Side-chain replacements in a minibinder for a bacterial DUF2188 domain-containing protein

The starting design was a 94-residue minibinder that laid two helices against a bacterial DUF2188 domain-containing protein. All structures and outcomes here were computed, and none was measured at the bench.

Target sequence (possibly one domain of the protein): MQRMKTKYVHEGNYVAEVRVTLLEDETAWSPYLSIEDANRLDDVRDALRQGNLEAAARYGRIYELRPVAHQ

Starting design: QSPAESIAFLKRQRTQFRELRTRLRNAPQTVNLDDARRRVHQMFRVVGHIQASARANPGISPADLAEVEALSDELFPLMQELLELIAEAERAAQ

Co-folded model of the target and the binder:
């Protein structure tokens, strides 16, 4: 069984929104990521840590976190 | 995926988790603790699946199986240590 899931990768002031597929074997013990999707999440994490937002954006939508200016 | 791909993936996770451990020890405020906790829990499952698949693979070489087992034996305690460091950092942030 496969299910699409949205994962969020947070590094510094950025969050990447990445779509992945969760896999289940016939035992249905727990969902898990494919190696390919786990590598994609690692790649986006590395790109965000390097400040390479263009590379990170190839994997999904990138949000920049900003402090709330007034209280 | 091939045993070579699985071994390369496990080595990459070892490197990245060792780096996460250093960040949690030295600058936990730079780590999103919820994200780190979710990542470690998910990786327990992925590593477990790789280990089980390697053990069940009739075509895997004894050397590749031994390497998967050795990397898994290193990674599981490392991931457990990360959960402890994350919990410590969560308490310090309260």

The binder's first helix followed a helical face of the target. Binder F9 rested on target I35, A38 and N39, while binder R12, Q13 and Q16 met an acidic patch formed by target D42, D43 and D46. On the second helix, binder Q42, V46, H49 and I50 covered target Y32, L33 and I35. Every replacement below was made in the binder, and each mutant was compared with the working design, the best one up to that point.

1. Q42D ranked better than the start. Like the glutamine, the aspartate lay against target L33, but it added a salt bridge to target K7, which probably explains the gain. Elsewhere, binder D35 came to rest on target H10, and binder R39 lost its salt bridge to target D42. This mutant became the working design.

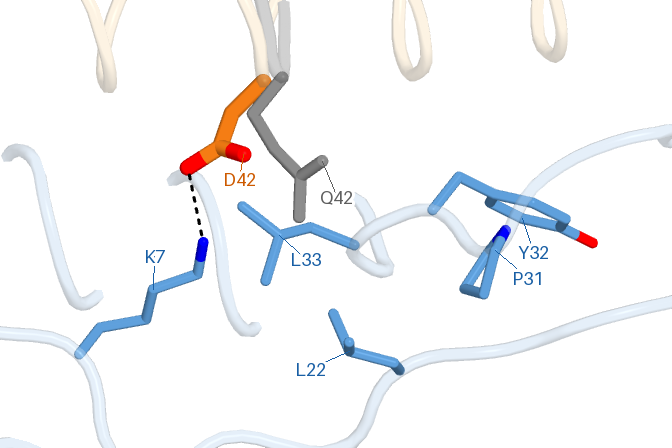
Q42D beside target K7, Y32 and L33, with the old side chain in gray, the new one in orange and target residues in blue. Throughout, dashed lines are the polar contacts of just the one model drawn; the description keeps to bonds found in a majority of the models.

2. With F9P+R12Q+R23Q, predicted affinity fell sharply, and the binder could not be placed reliably. Binder F9 had covered target I35, A38 and N39, binder R12 had paired with target D43 and D46, and binder R23 with target E11. Glutamine cannot keep those salt bridges and proline tends to break a helix, so any of the three could have contributed.

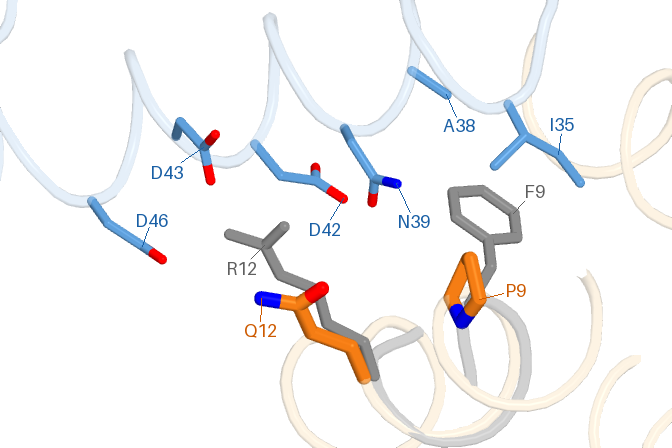
F9P and R12Q overlaid on the working design's pose, near target I35, N39, D43 and D46.

3. D35Y+H49M ranked far worse and gave no dependable complex. Binder D35 had hydrogen-bonded to the backbone of target H10 and formed a salt bridge with target R45, while binder H49 had hydrogen-bonded to target Y32. A bulky neutral tyrosine and a nonpolar methionine were probably poor substitutes, though their effects were not separated.

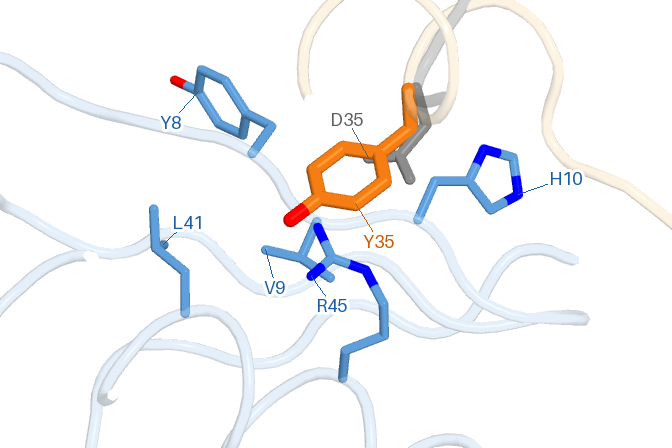
D35Y overlaid on the working design's pose, near target V9, H10 and R45.

4. The predicted effect of H49K was strongly negative, leaving the binding mode uncertain. The histidine had both leaned on target Y32 and hydrogen-bonded to it. Lysine can donate hydrogen bonds too, so the result suggests that this target loop suited a compact ring better than a flexible, charged chain.

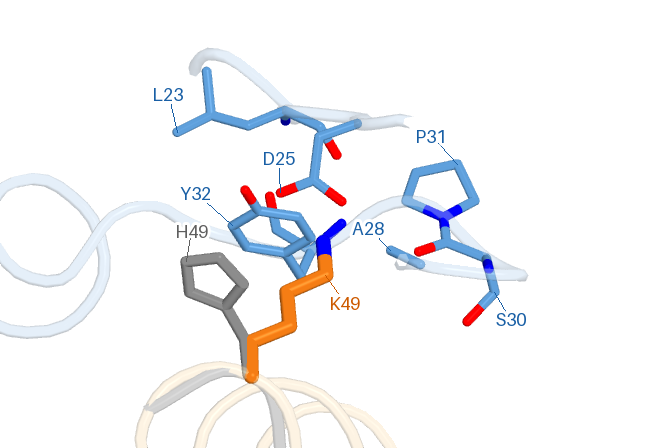
H49K overlaid on the working design's pose, near target D25, P31 and Y32.

5. R12Y+R23Q+R45K ranked far worse, with no trustworthy placement. Binder R12 had hydrogen-bonded to target N39 besides pairing with D43 and D46, and tyrosine offered that patch no positive charge. R23Q removed the partner of target E11, whereas binder R45 had only grazed the target. Lost charge on the first helix was the likeliest cause, although no replacement was isolated.

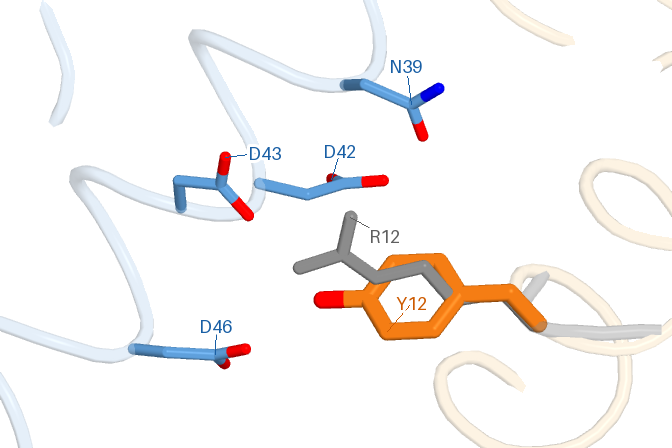
R12Y overlaid on the working design's pose, facing target N39, D42, D43 and D46.

6. Predicted affinity rose with R45A. The binder's arginine had only brushed target S30, P31 and Y32, whereas the alanine sat against Y32. A small, helix-favoring side chain may have let the aromatic ring settle without a long charged chain beside it. R45A joined Q42D in the working design.

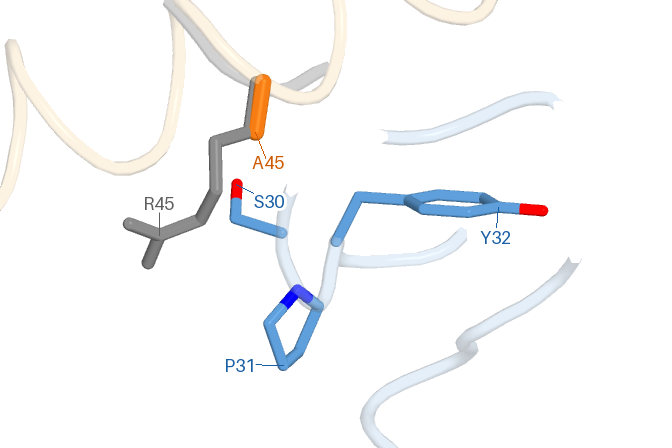
R45A beside target S30, P31 and Y32.

7. D42P had a large negative predicted effect, and no reliable complex emerged. The binder's aspartate had paired with target K7 and touched target L33. Since neutral glutamine had supported a complex in the starting design, lost charge was probably only part of the cost, and proline likely distorted the second helix as well.

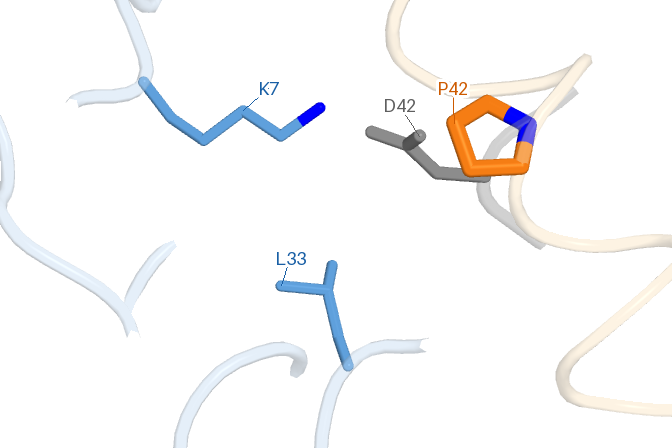
D42P overlaid on the working design's pose, near target K7 and L33.

8. Q1M+F9D+R39N ranked far worse and could not be positioned with confidence. Binder Q1 had touched target I35, and binder R39 had lain along target R45 despite their like charges. F9D exchanged the ring covering target I35 and A38 for a carboxylate near an already acidic face. That was a plausible cause, but the other replacements could have shared in it.

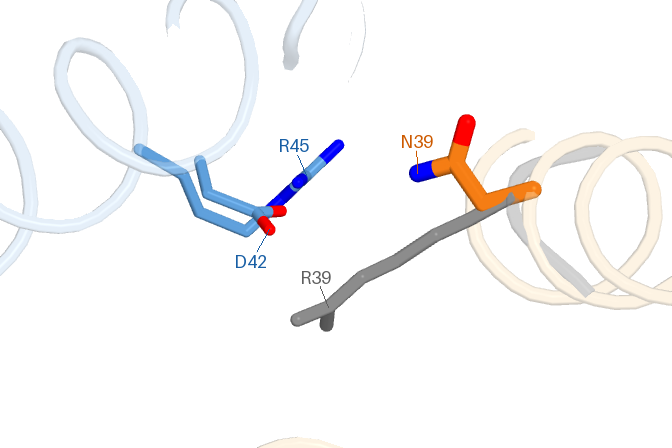
R39N overlaid on the working design's pose, near target D42 and R45.

9. For M43I+F44M, the predicted effect was positive. Neither original residue had made steady contact with the target. Afterward, binder I43 just reached target A38, binder M44 still had no steady partner, and binder F9 lost its packing against target N39. These contacts did not explain the gain, which may have come from packing within the binder. Both replacements were carried forward.

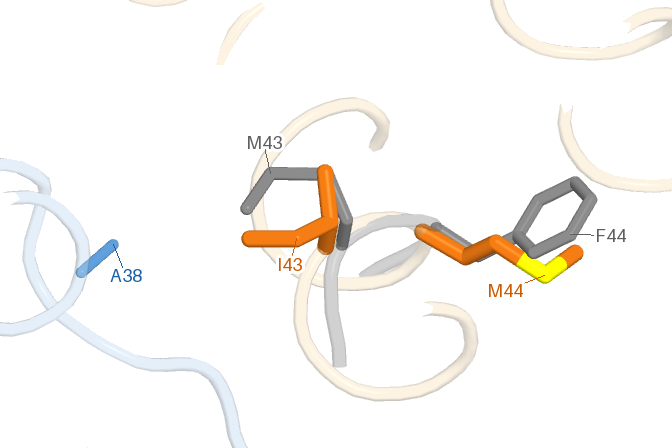
M43I and F44M, shown with target A38.

10. Q1P left the ranking about the same. Proline touched target I35 as glutamine had, and in the binder's terminal loop it presumably had no helix to disrupt. The working design kept Q1.

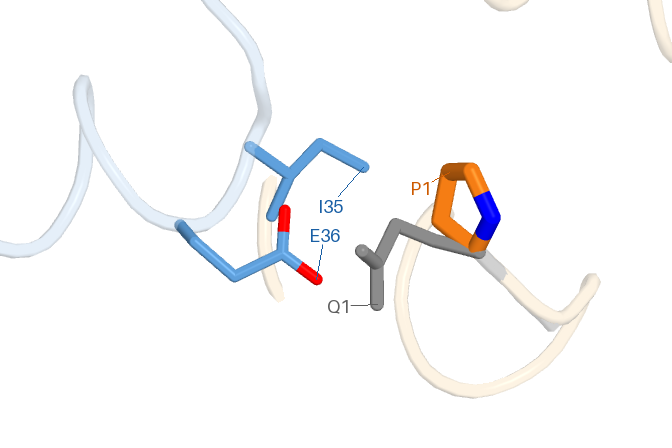
Q1P beside target I35 and E36.

11. Predicted affinity dropped steeply with V46W, and the binder had no well-defined position on the target. The valine had fitted against target L33 in the nonpolar part of the interface. Tryptophan is also hydrophobic, but its indole was probably too large for the space.

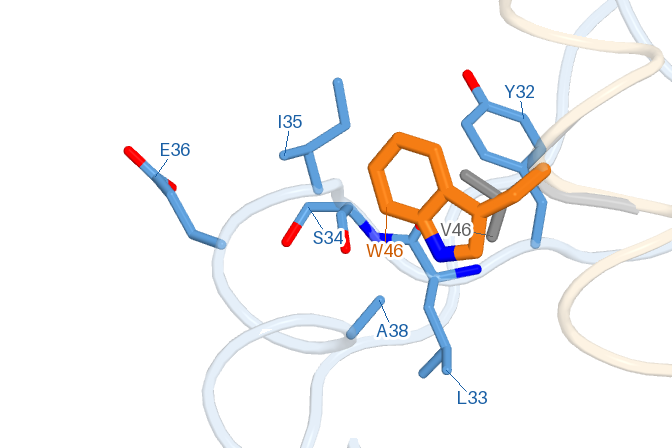
V46W overlaid on the working design's pose, among target Y32, L33, I35 and A38.

12. D42L+V46M ranked far worse. Binder L42 touched target Y32 and L33 but gave up the salt bridge to K7, while binder M46 spread beyond target L33 to Y32, I35 and A38. Farther away, binder R12 lost its hydrogen bond to target N39, binder R23 its salt bridge to target E11, and binder N32 its packing on target H10. The added bulk may have shifted the binder, and wider nonpolar contact apparently did not repay the losses.

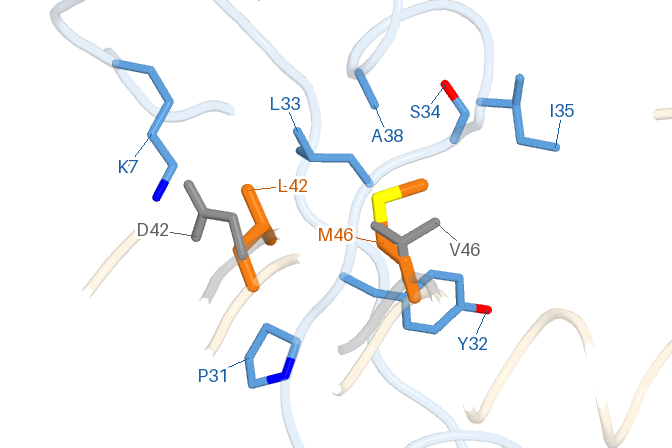
D42L and V46M beside target K7, Y32, L33, I35 and A38.

13. Q16L+R38E+S53V raised predicted affinity. Binder R38 had only skimmed target Y8 and H10, whereas E38 lay against target K7 and formed a salt bridge with it. Binder L16 kept the glutamine's contact with target D42, and binder V53 lost the serine's faint touch on target T27. Binder D35 also gained a hydrogen bond to target H10, while binder R12 stopped packing against target D42. Another acid beside target K7 was the most plausible benefit, though it was not tested alone. All three entered the working design.

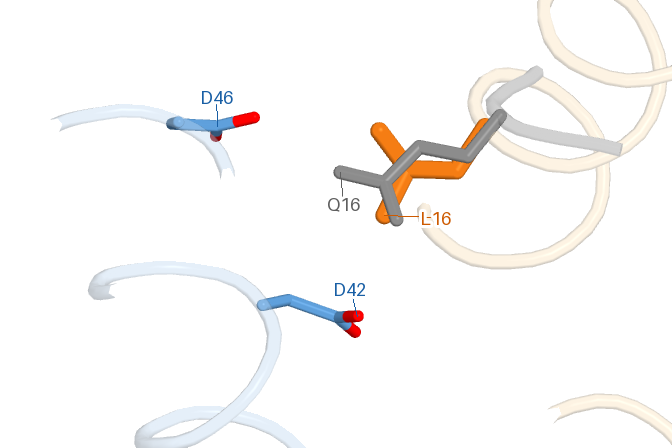
Q16L beside target D42 and D46.

14. Q13R+A45T ranked worse. Binder R13 traded the glutamine's hydrogen bond to target D42 for a salt bridge and also hydrogen-bonded to target N39, while binder T45 stayed on target Y32. The side effects were mixed: a hydrogen bond to target H10 passed from binder D35 to N32, binder D35 paired with target R45, and binder E38 lost its packing on target K7. The contacts gave no clear reason for the decline.

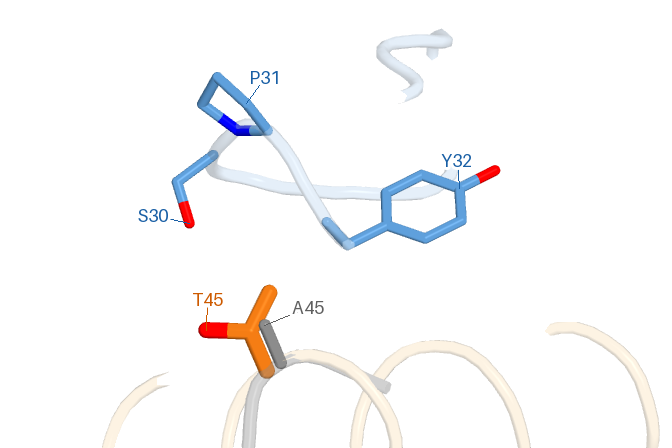
A45T beside target S30, P31 and Y32.

15. S6Y+R12S+A45W had a strongly negative predicted effect and yielded no credible pose. Binder S6 had scarcely reached target I35, so tyrosine added bulk at the edge. Serine could not replace the salt bridges from binder R12 to target D43 and D46, and tryptophan may have crowded target Y32 where alanine had fitted. Their individual costs remained unknown.

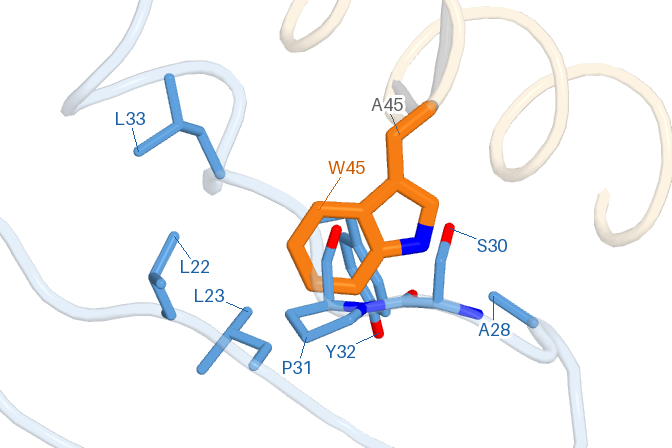
A45W overlaid on the working design's pose, near target S30, P31, Y32 and L33.

16. With Q1E, predicted affinity was essentially unchanged. Glutamate kept the contact with target I35, and binder V53 came against target T27. As with proline, the terminal position seemed indifferent to its side chain, and the replacement was not kept.

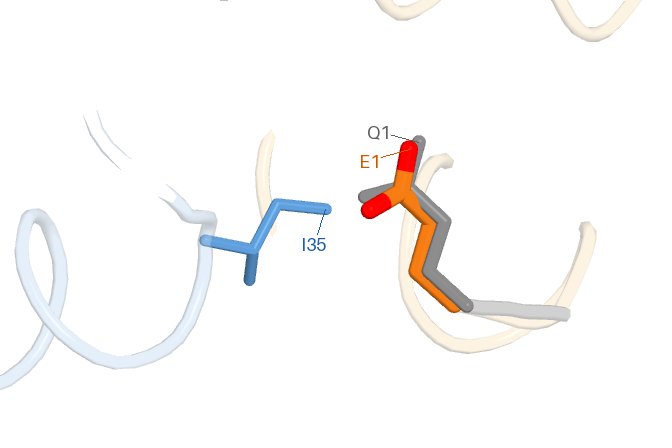
Q1E beside target I35.

17. Predicted affinity fell with Q1I+L16Y+R39P. Binder I1 still touched target I35. Binder Y16 leaned on target R45 where leucine had met target D42, and binder P39 lost the arginine's contact with target R45. Binder R12 gained packing and a salt bridge with target D42, and binder N32 a hydrogen bond to target H10. However, binder R23 lost its pairing with target E11, and binder D35 its bond to the backbone of target H10. Proline strain in the second helix or the tyrosine's bulk may have unsettled this end of the interface.

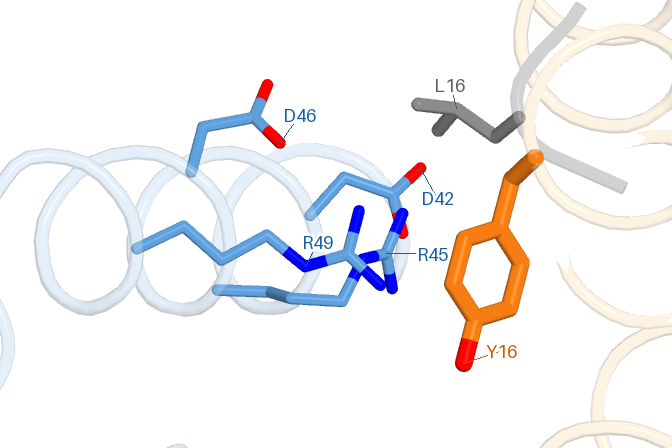
L16Y beside target D42, R45, D46 and R49.

The best design overall was mutant 13, which carried Q16L+R38E+Q42D+M43I+F44M+R45A+S53V. It ranked far better than the start, and its interface was predicted with confidence.

Final design: QSPAESIAFLKRQRTLFRELRTRLRNAPQTVNLDDARERVHDIMAVVGHIQAVARANPGISPADLAEVEALSDELFPLMQELLELIAEAERAAQ

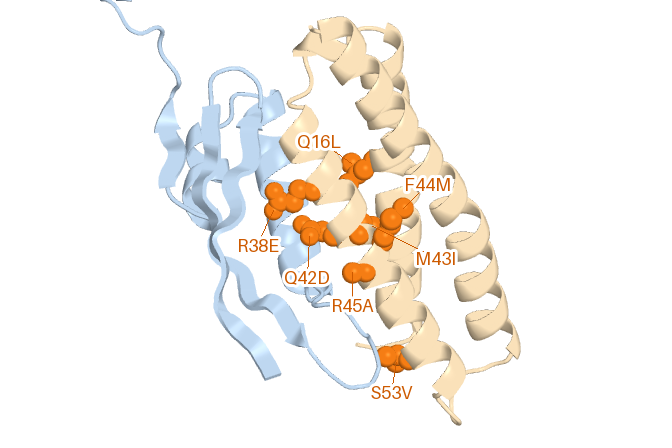
The whole final complex, with the target in pale blue, the binder in pale orange and side chains that differ from the start as orange spheres.

Overall, the predictions favored complementary charges around a closely fitted nonpolar center. Acids at binder positions 38 and 42 faced target K7, binder D35 hydrogen-bonded to target H10, and binder R12 engaged target D43 and D46. Binder E19 and R23 added pairings with target R49 and E11. In the center, binder F9, V46 and I50 covered target L33, I35 and A38, while target Y32 was best served by a small alanine at binder position 45 and a histidine at 49. Single replacements supported the preferences at 42, 45, 46 and 49, and the others rested on contacts or combined mutants. Binder position 1 tolerated change. The predictions disfavored proline within the helices, tryptophan at 46 and lysine at 49, along with combinations that enlarged A45 or removed the binder's F9, R12, D35 or D42.